# A Helical Minibinder Against a LuxR Family Regulator

The target is a LuxR family transcriptional regulator from unclassified Flavobacteriales. Its site consists of a helical surface with exposed hydrophobic side chains, bordered by largely polar loops.

Target sequence: METINILLVDDHTLIREGLKLILKKNKNFKIIGEASNGIEAIRYIDKNADKVHVVMLDITMPELDGFEVAKIVRQNHPEIKILALTMHSEESYITKMIDVGVHGYVLKDSNLEDLSSAIKTILEGKPYYSSDVSAIMINSLMNKDKKKDNSELDNLTDREVEIINLITEGLKSSEIADQLKLSTRTIEVHRRNLMKKLDVKNTAELVSFVLKSKLIS

Starting binder, 64 residues: MSKKEQYDFGMKQLHEWFLHYKDGGEFDPKALEEFLKKIPDKEVAEELRRQLYFYLRPVDEARQ

This is the structural model for those sequences.
């Protein structure tokens, strides 16, 4: 039995108590600590870094306290995984937390199965974003990340246009590779080059940029 | 009151109801709705409602 040690960081006791009830249903999870603010969280992590596997971090408020905790943990304790929790409504927080490099982002009202999947996924080194969070990310990028110049799409090659269209349809790199009869590695190179060419940081921004460009024309 | 202040205000009351229910007491949905009328921001009030019911559910299951 592999025990996963979790630190809960949230300034509301109701949420921490509720999460404890939910998480204890998975015998592999152990809540080894709680913190009600960023200072307590950093102190606990600094003292117990080699015991903490996952920090479940509240991102529901517009303040940057959760942002600073995530930044410090990423800088000082890169082996600790951060699962951010949100309440739906704060697009700018989601974007900032992804930029900081949190490993997973889910809603506070996620059930045990979703929380377990998120924790397992981020411990495997893969990012986890729930579908609801992904939708918020896309809406945020479409509304806020406005480059005033859409002419960059005019400079795309025919192959780049094909790849962008398949990305916006939701295809993975391997699926795109199969359709275009290219290697998955070649598709990953094209995606990276497109992100650089269009000055976007990730796939969500790329999709948002393309969709917004088609709507403005 | 900012959205955070409204949320924190609501969470204090919701926490008391949560503890009461966890200790075997009863929860009154009408009291919740009357309380939420005191929360000016409708998005905050809706989130408070969602959070309380979500966390009451595992308490209800544990009382079985």
């Amino acid at each position: 039995m592999e025990t996963i040690n979790i630190l809960l960081v949230d300034d509301h006791t109701l949420i921490r108590e509720g999460l404890k009830l939910i998480l204890k249903k998975n015998k592999n999870f152990k809540i080894i600590g709680e913190a009600s603010n960023g200072i307590e969280a950093i102190r606990y992590i600094d003292k117990n870094a080699d015991k903490v596997h996952v920090v479940m971090l509240d991102i529901t408020m517009p303040e940057l306290d959760g942002f600073e905790v995530a930044k410090i943990v990423r800088q000082n304790h890169p082996e600790i995984k951060i699962l951010a929790l949100t309440m739906h409504s704060e697009e700018s927080y989601i974007t900032k937390m992804i930029d900081v490099g949190v490993h997973g982002y889910v809603l506070k009202d996620s059930n045990l199965e979703d929380l377990s999947s998120a924790i397992k996924t981020i411990l495997e080194g893969k990012p986890y974003y729930s579908s609801d969070v992904s939708a918020i990310m896309i809406n945020s990028l479409m509304n806020k990340d406005k480059k005033k110049d859409n002419s960059e799409l005019d400079n795309l090659t025919d192959r780049e246009v094909e790849i962008i269209n398949l990305i916006t349809e939701g295809l993975k790199s391997s699926e795109i590779a199969d359709q275009l009869k290219l290697s998955t590695r070649t598709i990953e190179v094209h995606r990276r080059n497109l992100m650089k060419k269009l000055d976007v940081k990730n796939t969500a921004e790329l999709v948002s940029f393309v969709l917004k460009s088609k709507l403005i024309s | 009151m900012s959205k955070k202040e409204q949320y924190d205000f609501g969470m204090k009351q919701l926490h008391e109801w949560f503890l009461h229910y966890k200790d075997g007491g009863e929860f009154d949905p009408k009291a919740l709705e009357e309380f939420l009328k005191k929360i000016p921001d409708k998005e905050v009030a809706e989130e408070l409602r969602r959070q309380l019911y979500f966390y009451l559910r595992p308490v209800d299951e544990a009382r079985q």

The binder's first helix runs along target Asp11 to Glu17, while its third meets target Leu14, Ile15 and Ile22 and the loops carrying Met87 and Lys108. Each variant is made from the best design so far, called the reference, and compared with it. All structures and outcomes here are computed, not measured.

## The His12 loop and the Ile22 surface

The first variant changes binder Asp8 to Asn. The aspartate hydrogen bonds to target His12 but lies near the like charge of target Asp11. Predicted binding is much weaker, and the binder can no longer be placed reliably. The carboxylate's interaction with His12 may be worth more than the repulsion costs.

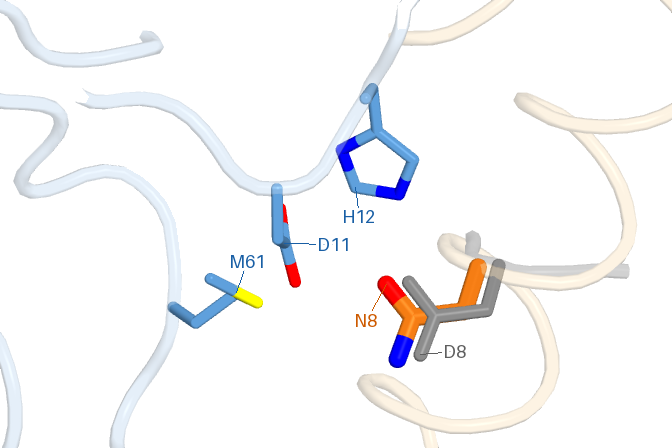
Asp8 to Asn, overlaid on the reference pose near target Asp11, His12 and Met61, with the old side chain gray, the new one orange and target residues blue. Only one of the repeated predictions is pictured each time, with dashes for its possible hydrogen bonds; the text goes by what most predictions agree on, which may be fewer bonds.

On the third helix, Phe54 to Leu replaces a ring that rests against target Ile22, Asp109 and Ser110. The change is predicted to weaken binding greatly, again leaving no dependable pose. Leucine may be too small to span the target's helix and the adjacent loop.

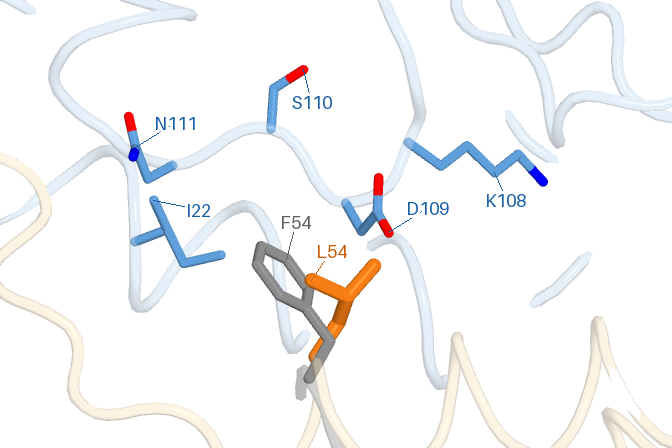
Phe54 to Leu, overlaid on the reference pose beside target Ile22, Asp109 and Ser110.

One turn along, Pro58 to Gln alters another binder residue touching target Ile22. Predicted binding is much stronger, and this variant becomes the reference. Glutamine keeps that contact, reaches target Leu21 and hydrogen bonds to target Lys25, while binder Arg50 now meets target His88. Both the added contacts and the removal of a proline from a helix plausibly help.

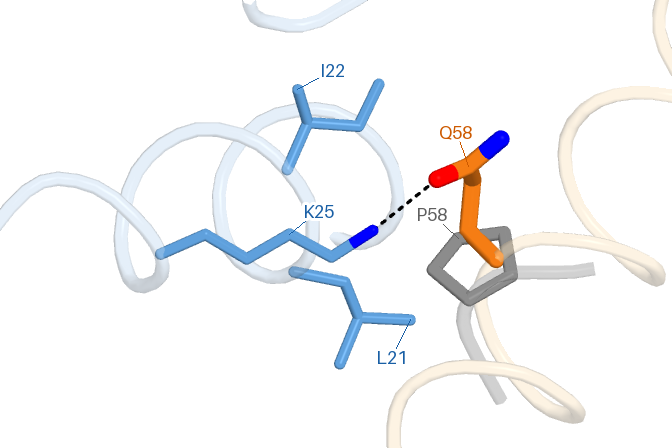
Pro58 to Gln, with target Leu21, Ile22 and Lys25.

## The Met87 and Asp109 loops

The next variant pairs Glu47 to Asn with Arg50 to Tyr, at binder positions lying against target Met87 and His88 respectively. Together they are predicted to weaken binding. Asn47 only grazes Met87, and Tyr50 trades His88 for a hydrogen bond to target Asp109. Binder Tyr55 also loses its hydrogen bond to the backbone of target Lys108. These losses may outweigh the new contacts, though neither change can be blamed alone.

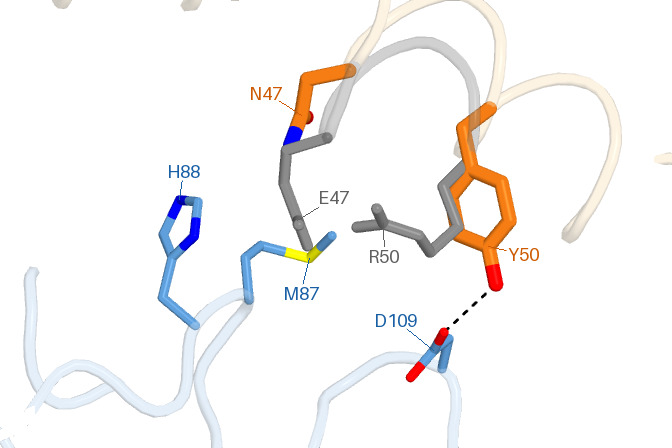
Glu47 to Asn and Arg50 to Tyr, with target Met87, His88 and Asp109.

Lys3 to Leu, at a binder position without steady target contact, is combined with Arg50 to Ser, beside target His88. Predicted binding is weaker. Leu3 makes no steady contact either, and Ser50 merely brushes target Asp109. Losing His88 is a plausible cause, although an effect of Leu3 cannot be excluded.

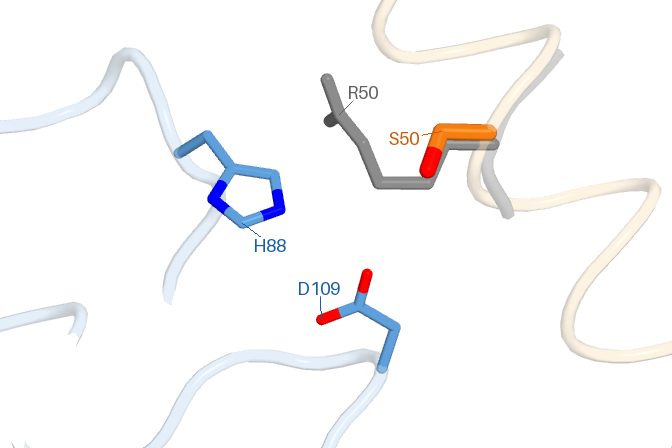
Arg50 to Ser, with target His88 and Asp109.

Phe54 to Trp and Ala62 to Leu enlarge two binder residues, the first against target Ile22, Asp109 and Ser110, the second just reaching target Leu21. The pair is predicted to weaken binding greatly. Yet Trp54 retains its neighbours and adds target Asn111, and Leu62 settles against Leu21. The contacts do not explain this result.

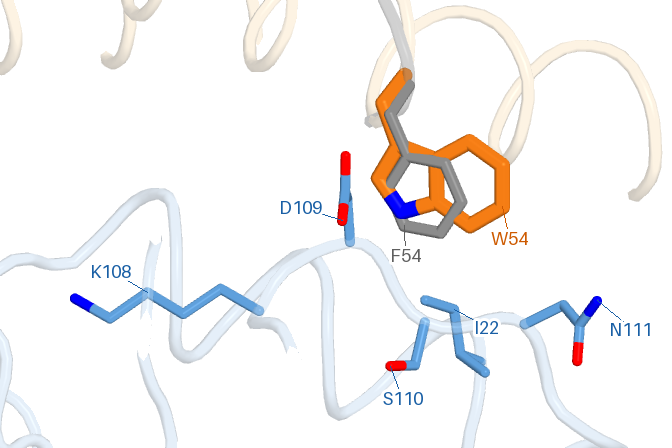
Phe54 to Trp, with target Ile22 and the loop from Lys108 to Asn111.

## The binder's first helix

His15 to Tyr changes a binder ring lying over target Thr13 and Leu14. Predicted binding is stronger, and the tyrosine is carried forward. It touches the same two residues, and binder Leu14 now contacts target Leu14. A less polar side chain than histidine probably suits this patch.

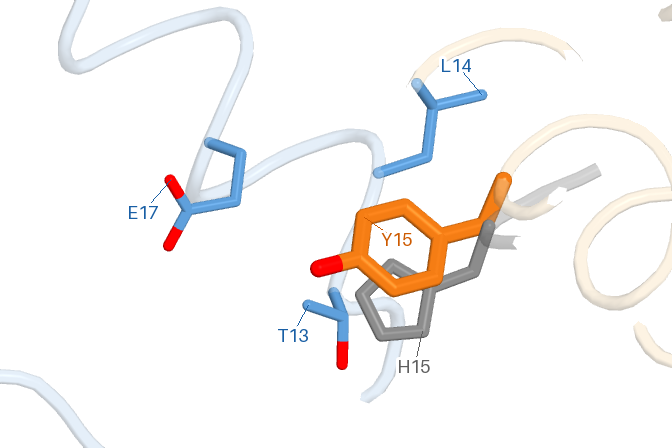
His15 to Tyr, with target Thr13, Leu14 and Glu17.

Binder Lys4 to Tyr and Leu14 to Ala come together; the lysine forms a salt bridge with target Asp11, and the leucine touches target Leu14. The combination is predicted to strengthen binding, and both changes enter the reference. Tyr4 hydrogen bonds to Asp11 and lies against target His12 and Pro62, while Ala14 scarcely reaches the target. A ring offering both packing and a polar tip may explain the gain, but neither change is tested alone.

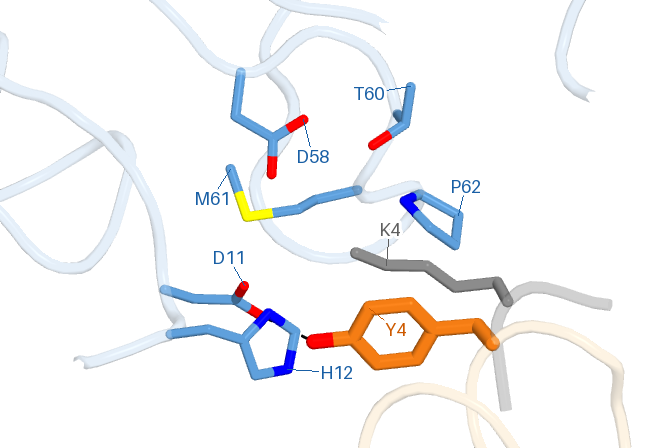
Lys4 to Tyr, with target Asp11, His12 and Pro62.

## Contacts around Met87 and Thr13

Glu47 to Tyr places a ring where the binder's glutamate rests on target Met87. Predicted binding is weaker. Tyr47 still touches Met87, but binder Arg50 loses target His88. That contact disappears in every variant at positions 47 and 50, which suggests that it matters.

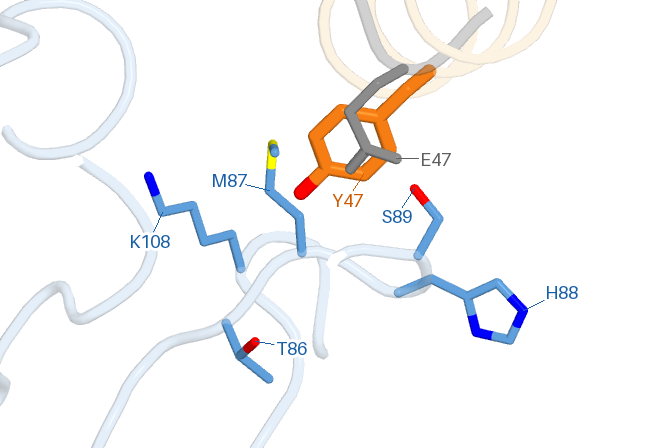
Glu47 to Tyr, with target Met87, His88 and Ser89.

Binder Tyr15 to Leu puts an aliphatic side chain in place of the ring covering target Thr13 and Leu14. Predicted binding is essentially unchanged, and the reference keeps tyrosine. Leucine covers both residues too, so hydrophobic surface appears more important here than aromaticity or a hydroxyl group.

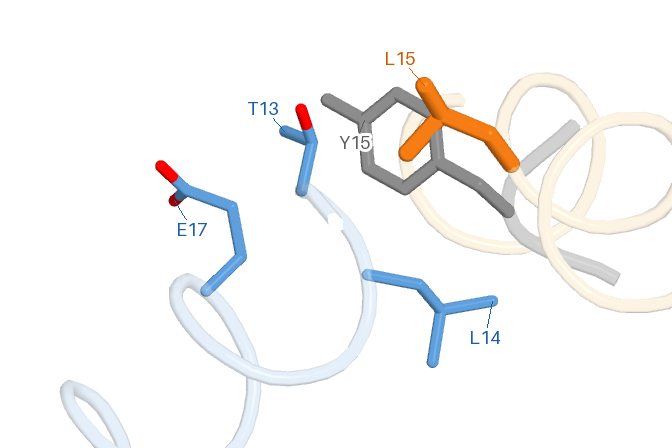
Tyr15 to Leu, with target Thr13, Leu14 and Glu17.

Tyr7 to Asn changes a binder residue that contacts target His12 and Met87 and hydrogen bonds to target Lys108. This is predicted to weaken binding greatly. Asn7 retains only a glancing contact with His12, and binder Tyr4 and Met11 each lose a packing partner. Asparagine is probably too short to link the three target loops that tyrosine reaches.

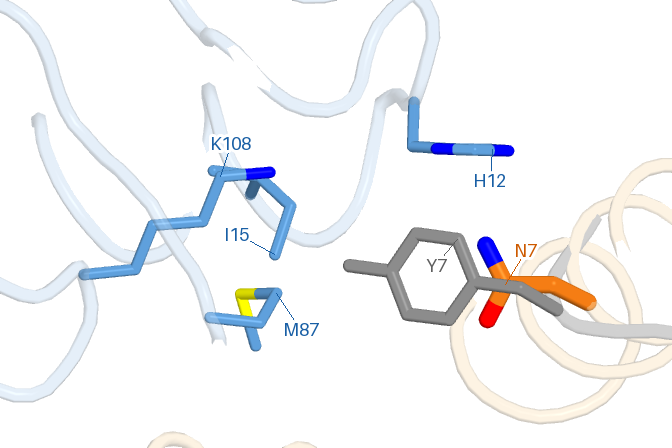
Tyr7 to Asn, with target His12, Ile15, Met87 and Lys108.

## The target helix and its flanking loops

Binder Phe18 to Val alters a side chain lying across target Leu14, Glu17 and Leu21. Predicted binding is much weaker. Valine reaches only Leu14, and two polar links disappear: binder Lys22 with target Glu17, and binder Gln58 with target Lys25. The broad ring may help seat both binder helices.

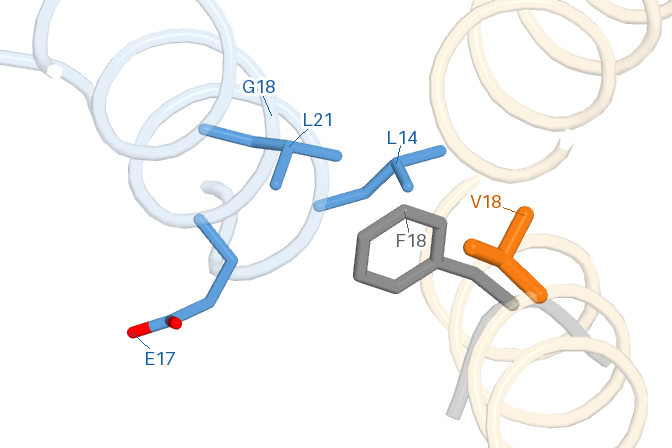
Phe18 to Val, with target Leu14, Glu17, Gly18 and Leu21.

Tyr4 to Arg is paired with Lys22 to Ala. In the reference, the tyrosine engages target Asp11, His12 and Pro62, and the lysine forms a salt bridge with target Glu17. The two changes are predicted to weaken binding. Arg4 makes a salt bridge with Asp11 and hydrogen bonds to target Thr60, while Ala22 has no lasting contact. The new bonds apparently fail to offset the lost ring packing, the lost Glu17 bridge, or both.

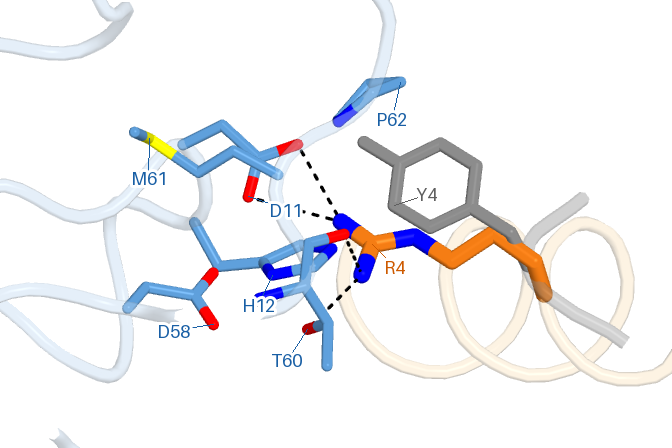
Tyr4 to Arg, with target Asp11, His12, Thr60 and Pro62.

Phe18 to Ala returns to the binder ring spanning target Leu14, Glu17 and Leu21. Predicted binding is weaker. Alanine hardly meets Leu14, and binder Tyr55 loses target Ile15, Ile22 and its bond to the Lys108 backbone. Reduced coverage again seems responsible, but size cannot be the whole explanation, since valine fares worse. Alanine's greater helix propensity may soften the loss.

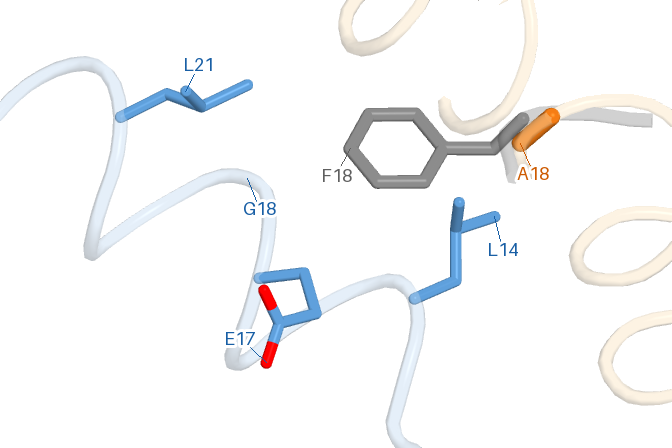
Phe18 to Ala, with target Leu14, Glu17, Gly18 and Leu21.

Tyr7 to Gly and Phe54 to Lys affect both contacting helices, with the tyrosine touching target His12, Met87 and Lys108, and the phenylalanine target Ile22, Asp109 and Ser110. Predicted binding is much weaker, and no reliable complex emerges. Their separate effects are unknown, but the result agrees with the earlier single replacements of these rings.

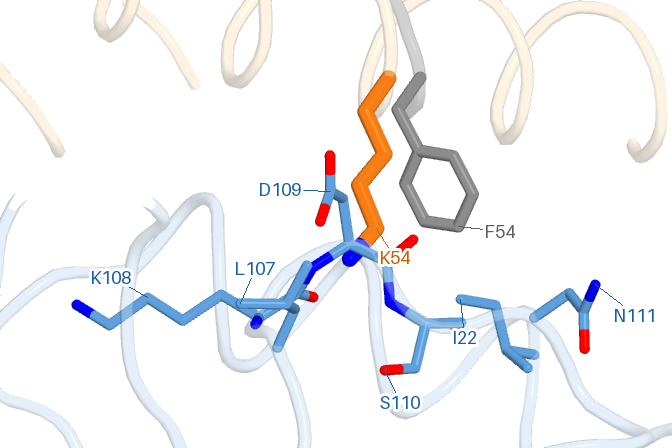
Phe54 to Lys, overlaid on the reference pose beside target Ile22, Asp109 and Ser110.

Binder Tyr15 to Trp, over target Thr13 and Leu14, accompanies Phe18 to Val, over target Leu14, Glu17 and Leu21. Together they are predicted to weaken binding greatly. Trp15 adds contact with Glu17, but Val18 reaches only Leu14, and the same polar links vanish as with valine alone. Tryptophan seems unable to compensate for the missing phenylalanine.

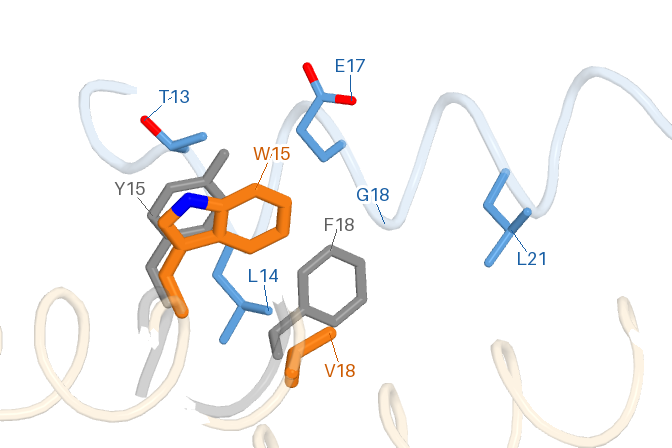
Tyr15 to Trp and Phe18 to Val, with target Thr13, Leu14, Glu17 and Leu21.

## The interface as a whole

The best design carries Lys4 to Tyr, Leu14 to Ala, His15 to Tyr and Pro58 to Gln. Its predicted binding is much stronger than that of the starting binder, and its interface is modelled with confidence.

Final binder: MSKYEQYDFGMKQAYEWFLHYKDGGEFDPKALEEFLKKIPDKEVAEELRRQLYFYLRQVDEARQ

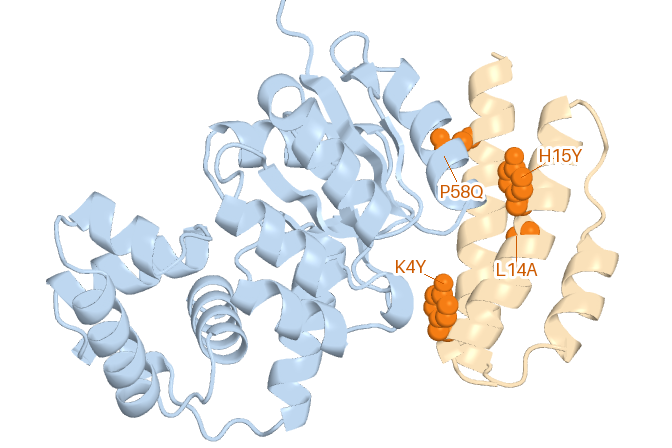
The final complex, with the target pale blue, the binder pale orange and side chains that differ from the start as orange spheres.

The predictions favor a binder whose interface rests on Tyr7 among the target's loops, Phe18 along its helix and Phe54 between helix and loop. Binder Met11 and Tyr55 cover target Leu14 and Ile15, and binder Glu61 pairs with target Lys25, although these three are never varied. Position 15 suits a hydrophobic side chain, either tyrosine or leucine, and position 4 appears to prefer tyrosine to a positive charge, on the evidence of paired changes only.

Around this core, the predictions favor Gln58 bonding to target Lys25, Asp8 bonding to target His12, and Glu47 and Arg50 against target Met87 and His88. Keeping the bridge from binder Lys22 to target Glu17 may also help. They argue against proline at 58, asparagine at 8, shrinking the rings at 7, 18 or 54, and assuming that extra bulk along the third helix will improve the fit.